# Reshaping a nanobody against a DUF3343 protein

The target is a DUF3343 domain-containing protein from Oscillospiraceae; the sequence used may represent just one domain.

Target sequence: MWKRTEKCVVAFSTTFAAMAMEAACRAAGLPGRIIPLPRSISAGCGLCWAGPAESREAIEELVIKKHLDVDGIYAMIL

Starting nanobody: QVQLQESGGGSVQAGGSLTLSCAASGYTRGIVLTGWFRQAPGKENEGVAAIYIKTGRTTYADSVKGRFTISRDNAKDTVYLRMNSLKPEDTAIYYCASLVLNRARNVLRVYWGQGTQVTVSS

A model of the two together, with the target as the first chain:
Amino acid sequence: MWKRTEKCVVAFSTTFAAMAMEAACRAAGLPGRIIPLPRSISAGCGLCWAGPAESREAIEELVIKKHLDVDGIYAMIL
Amino acid sequence: QVQLQESGGGSVQAGGSLTLSCAASGYTRGIVLTGWFRQAPGKENEGVAAIYIKTGRTTYADSVKGRFTISRDNAKDTVYLRMNSLKPEDTAIYYCASLVLNRARNVLRVYWGQGTQVTVSS
């Protein structure tokens, strides 16, 4: 169940990048899910990964480790 | 708005050493995290090491622990990867990458280097 708290939100350039993030996160056991792009974010893909704020550093490292084609990493209340 | 240039790659014999450099230019005071990943032919990308610029906290892949050391020189905006006890399986193109905070937009953006080849012969 999602509560309105600070989240780590990753926006992507393409749908393929969003699916790659989801696969990488699930393989690493990181919590979160794909959601529609929030209206406050402009990106090339209409999907985002949203996970707990506590996962921020793990997400940052995963982006580099897996060469993920992200458009940006945000902190926002969802 | 950040450019990254790798250097220091080359060919060495197994057991040898190399030091890679990742020199950053542009809006370097926004850099949060710099790391290395590598790509060997026919293999998926493998993260190697990363360092948080402000704190110096480091992480390493298990395959390189004890052999590789990541470090920073913040005065030069440069991150180094010292690679010791090199093995043929370390052969790859090594890329650096940085996450950079854009405070005005409250977003981290990723910037990639162009890669430098490391070849380790037996």

Numbering runs sequentially along each chain, without an antibody scheme. The site spans a helix (R56, E57, E60, E61, V63, I64, K65), a loop (H67, V70) and a strand (D71 to Y74) of the target. The nanobody's CDR2 faces the helix glutamates, CDR3 runs along the strand, and framework residues meet H67.

Every structure here, and every verdict on binding, comes from computation rather than measurement. Each variant is compared with the parent sequence, the best design up to that point. Replacements are always in the binder.

## Y52P+L108G

As a result of Y52P+L108G, predicted affinity falls sharply, and no reliable pose emerges. In the parent, Y52 of CDR2 hydrogen-bonds to target E60 and E61, while L108 of CDR3 packs against target R56, E60 and I73 and makes a backbone hydrogen bond to I73. Proline lacks the hydroxyl and glycine has no side chain to pack, so either could be responsible.

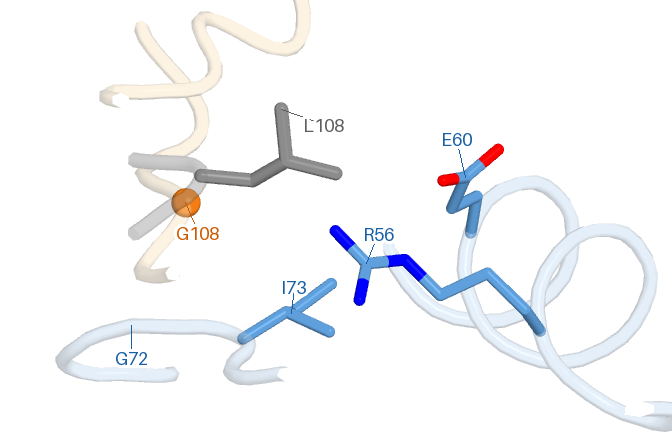
L108G laid onto the parent's pose near target R56, E60 and I73, with the old side chain gray, the new orange and the target blue. These views use one predicted model apiece and draw its polar contacts as dashes; the discussion ignores those that don't recur across predictions.

## L108K+R109N

Relative to the parent sequence, L108K+R109N is predicted to bind about the same. K108 keeps the backbone bond to target I73 and the packing on E60, and adds a salt bridge to E60, perhaps offset by the like charge of nearby target R56. N109 hydrogen-bonds to the target's D71 backbone, as arginine does. The parent stays.

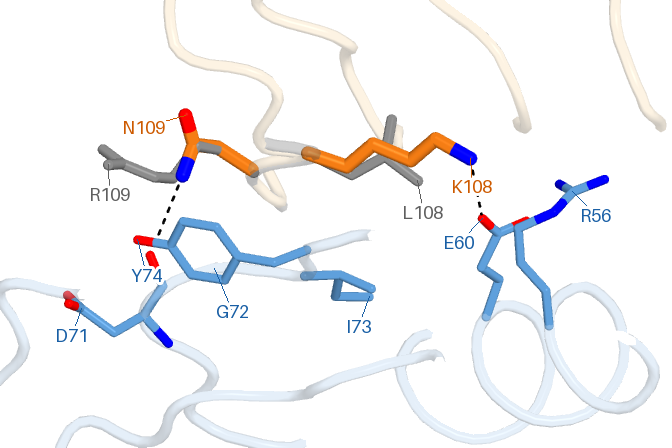
L108K+R109N beside target R56, E60, D71 and I73.

## L101Y+R105E

Introducing L101Y+R105E is expected to improve binding, and both replacements carry forward. Neither leucine nor tyrosine at CDR3 position 101 makes steady contact, and residue 105 only grazes target Y74 before and after. Binder Y52 gains packing on target E61, but the contacts offer little explanation.

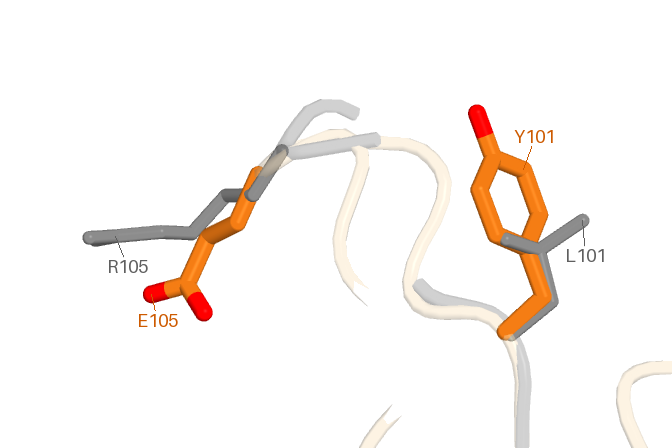
L101Y+R105E, with no target residue close enough to draw.

## R57S+R109L

When R57S+R109L is introduced, the predicted complex is much weaker, with no dependable pose. In the parent, CDR2's R57 forms salt bridges with target E57 and E61, which a short, neutral serine cannot do. Leucine also lacks the polar side chain of R109, the residue bonded to the target's D71 backbone. Both may contribute.

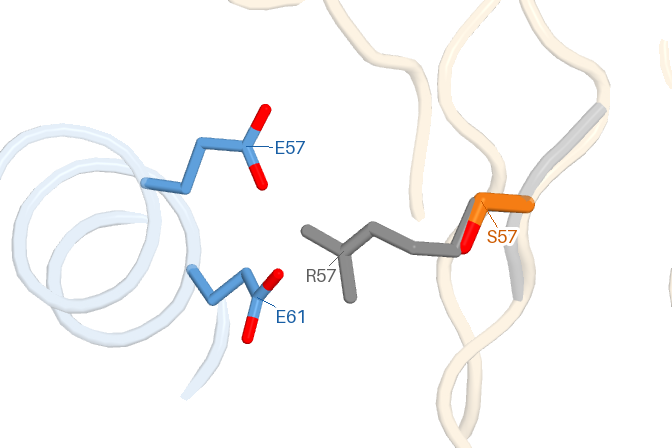
R57S laid onto the parent's pose, facing target E57 and E61.

## L108N+R109L

For the binder carrying L108N+R109L, predicted association is strongly disfavored relative to the parent. N108 keeps the backbone bond but trades packing on target E60 and I73 for a hydrogen bond to E60. L109 loses the bond to D71 and merely brushes the strand. Farther away, binder G47 loses its backbone bond to target K65, and N45 its packing on target H67, suggesting that the whole interface shifts.

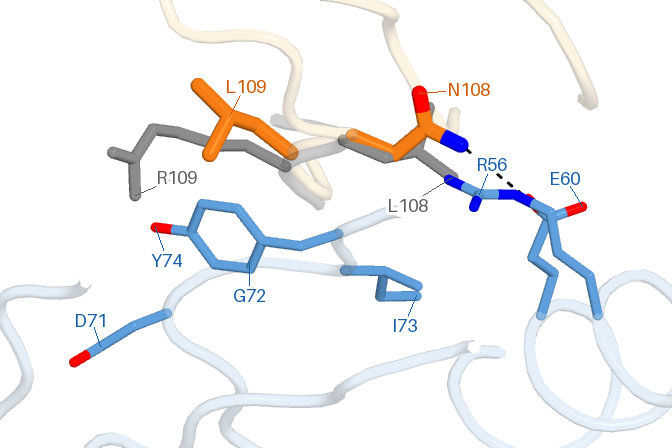
L108N+R109L beside target E60, D71, G72 and I73.

## Y52F+R57Q

With Y52F+R57Q, computed affinity drops steeply and the pose becomes uncertain. Phenylalanine keeps the ring but lacks the hydroxyl for bonding to target E60 and E61, and glutamine lacks the charge for salt bridges to E57 and E61. This acidic face probably needs strong polar partners.

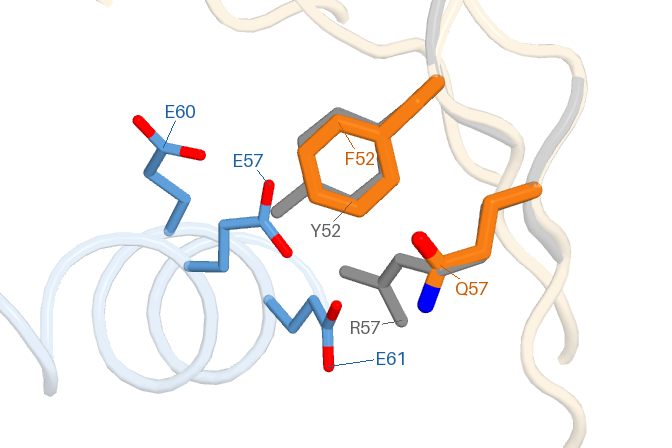
Y52F+R57Q laid onto the parent's pose near target E57, E60 and E61.

## V32I+L108A

Compared with the parent, V32I+L108A is predicted to bind far worse. I32 in CDR1 reaches target E60, where valine has no steady contact. A108 retains the backbone bond but no longer packs on E60 or I73, and binder Y52 loses its hydrogen bond to E60. New packing by binder F37 and L99 apparently does not compensate.

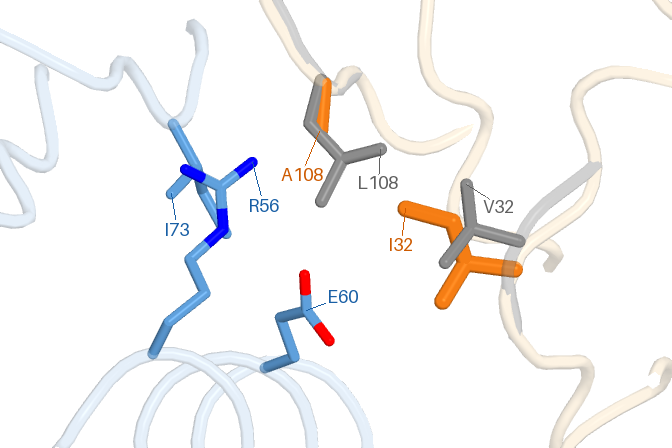
V32I+L108A near target R56, E60 and I73.

## L108Y+V110I

Introducing L108Y+V110I should greatly lower binding, according to the prediction, which finds no convincing pose. The parent's L108 rests on target E60 and I73, and its V110 on target V70. Both replacements add bulk, which may crowd CDR3 where helix and strand meet.

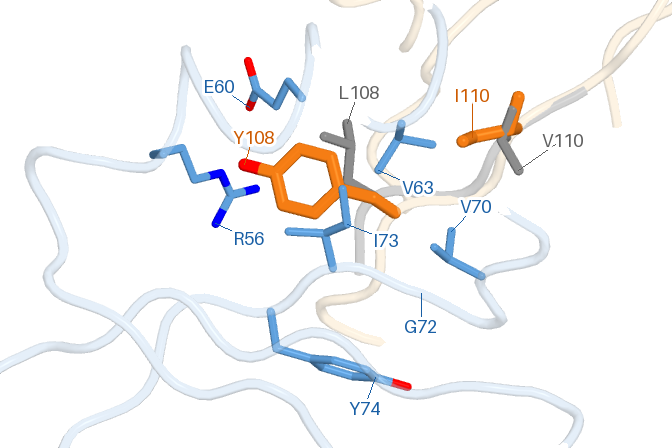
L108Y+V110I laid onto the parent's pose near target E60, V63, V70 and I73.

## Y52R+A104E

When Y52R+A104E is introduced, the modelled complex is tighter, and this becomes the parent sequence. R52 keeps tyrosine's packing on target E57 and its hydrogen bond to that residue's backbone, while the hydrogen bonds to E60 and E61 become salt bridges. CDR3 position 104 has no steady contact as alanine or glutamate. Charge pairing at 52 is the likelier cause, though it is not tested alone.

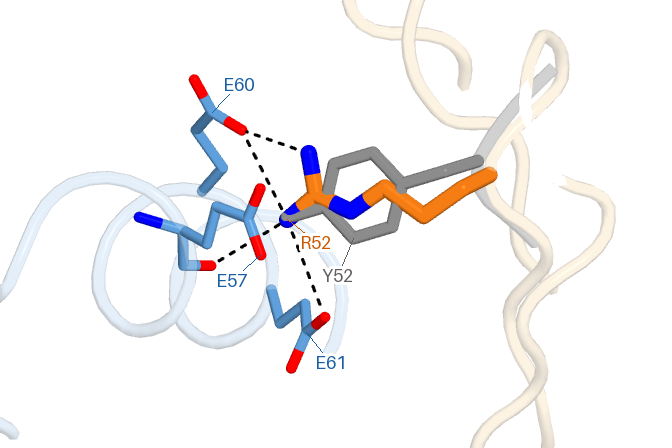
Y52R facing target E57, E60 and E61.

## R57K+Y101D

For the binder carrying R57K+Y101D, association is predicted to be less favorable than the parent's. Lysine keeps the positive charge, yet loses the salt bridges to target E57 and E61 and makes no steady contact. Arginine's reach and broad guanidinium group probably matter. Position 101 stays out of steady contact, although an indirect effect is possible.

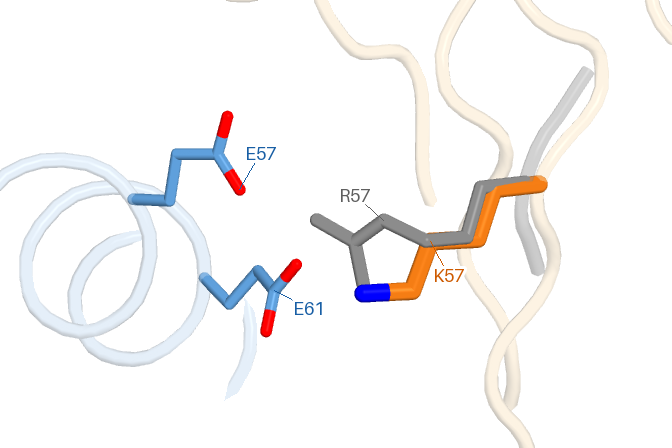
R57K near target E57 and E61.

## G35T+V107I

As a result of G35T+V107I, expected affinity decreases greatly, and no trustworthy pose remains. In the parent, G35 of CDR1 just skims target I64, and V107 of CDR3 packs on target G72 and Y74. Either larger side chain might obstruct a close fit.

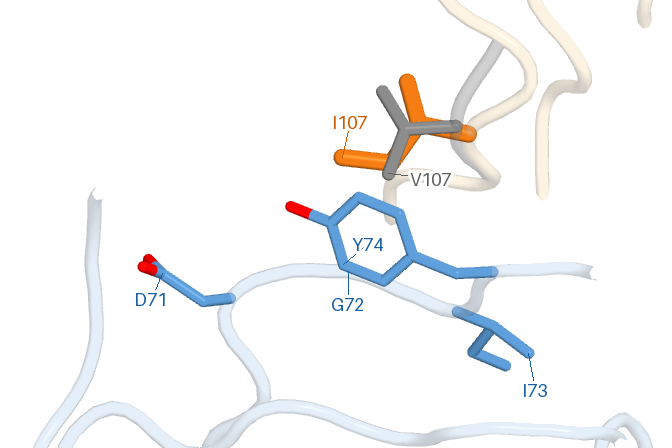
V107I beside the target strand from D71 to Y74.

## L99M+V110D

Relative to the parent, L99M+V110D is predicted to bind much worse, again without a settled pose. In CDR3, the parent's L99 packs on target E60 and I64, and V110 on target V63 and V70. Putting a carboxylate against those valines is probably costly, though the more flexible methionine may also contribute.

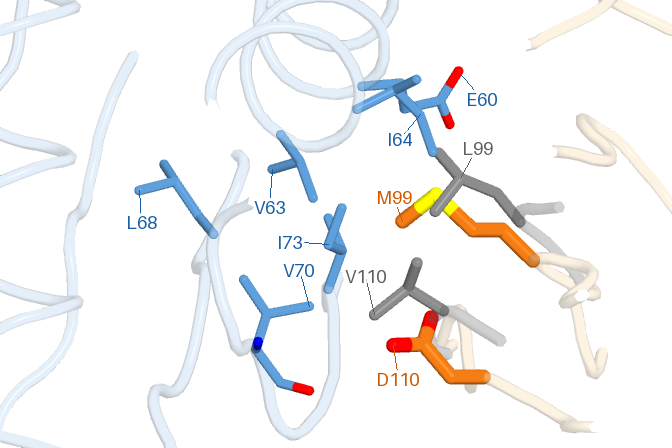
L99M+V110D near target E60, V63, I64 and V70.

## A97Y+N106G

Introducing A97Y+N106G is expected to lower binding substantially. Y97 in CDR3 packs on target I64, as alanine does, and G106, like asparagine, only grazes the strand. However, binder L33 loses its packing on target E60 and E61, and binder R52 comes near the like-charged target R56. The large ring may displace the binder along the helix.

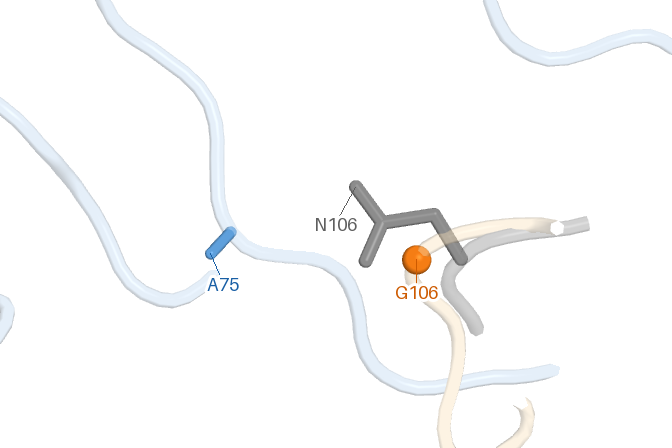
N106G near target A75.

## L108F+V110I

When L108F+V110I is introduced, the computed complex is far weaker. F108 keeps the backbone bond and packing with target I73, but leans on R56 instead of E60. I110 touches target V63 but loses V70, and binder A97 leaves target I64. Extra hydrophobic bulk again seems to spoil the fit here.

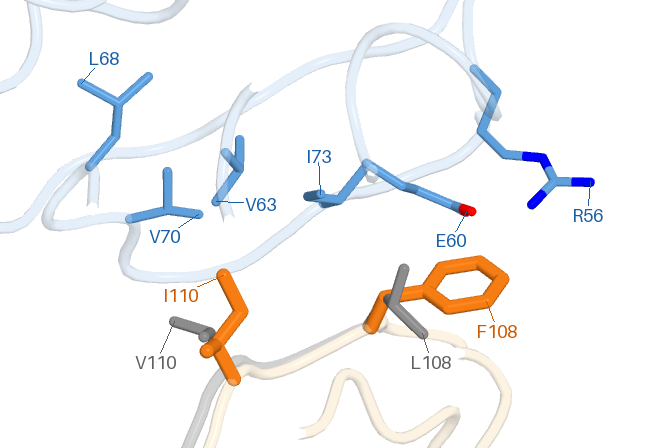
L108F+V110I among target R56, E60, V63, V70 and I73.

## R57K+V107A

For the binder carrying R57K+V107A, modelled association is disfavored relative to the parent. K57 once more fails to hold target E57 and E61, while the smaller A107 keeps packing on target Y74 but loses G72. Either loss could explain the decline.

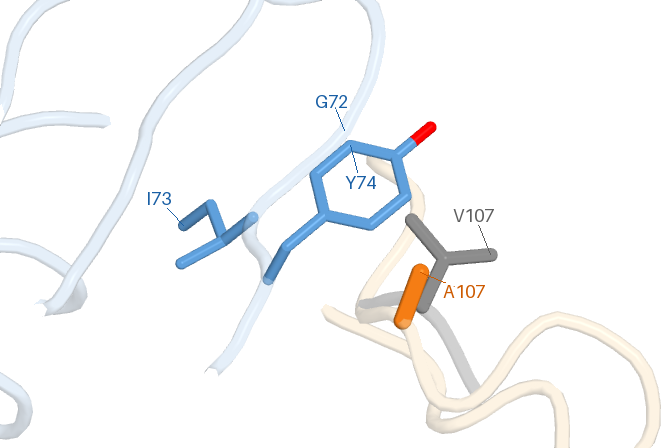
V107A beside target G72, I73 and Y74.

## A97I+N106G

As a result of A97I+N106G, predicted affinity increases, and both replacements are kept. I97 packs on target I64 with more hydrophobic surface than alanine offers, G106 only brushes I73 and Y74, and binder R109 gains a salt bridge to target D71. This variant differs from A97Y+N106G only at 97, so isoleucine is clearly favored over tyrosine there. How much N106G adds remains unresolved.

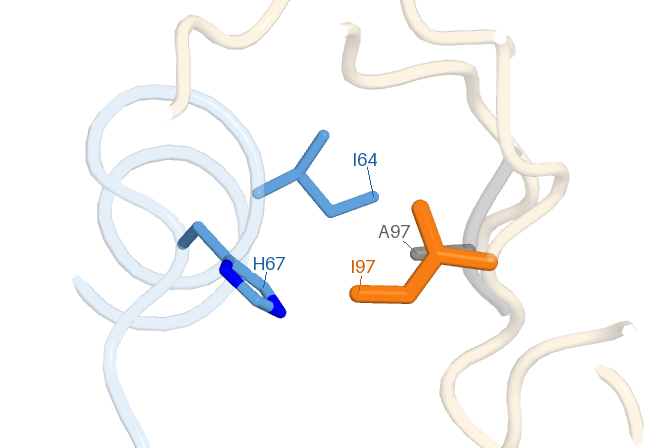
A97I beside target I64 and H67.

## What this target wants from a binder

The best design carries Y52R+A97I+L101Y+A104E+R105E+N106G. It is predicted to bind far better than the starting nanobody, with a confidently modelled interface.

Final sequence: QVQLQESGGGSVQAGGSLTLSCAASGYTRGIVLTGWFRQAPGKENEGVAAIRIKTGRTTYADSVKGRFTISRDNAKDTVYLRMNSLKPEDTAIYYCISLVYNREEGVLRVYWGQGTQVTVSS

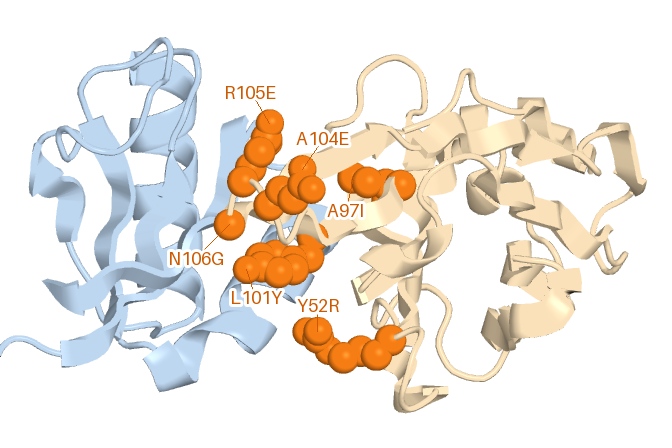
The final complex, with the target pale blue, the binder pale orange and side chains that differ from the start as orange spheres.

The predictions favor arginines at binder positions 52 and 57, facing target E57, E60 and E61. Around target I64 they favor aliphatic packing from L33, I97 and L99, with the binder's framework meeting K65 and H67 nearby.

Along the target strand, they favor V107 against G72 and Y74, and R109 bonded to D71. Position 108 appears to need both its backbone bond to I73 and a nonaromatic side chain long enough to pack on E60: leucine serves, and lysine is tolerated alongside R109N. The compact V110 suits target V63 and V70. Positions 101 and 104 to 106 make little contact, so their role in the gains is uncertain.

The replacements to avoid, with the caution that all are tested in pairs, are lysine or neutral residues at 57, aromatic rings at 97 or 108, short side chains at 108, leucine at 109, and added bulk or negative charge at 110.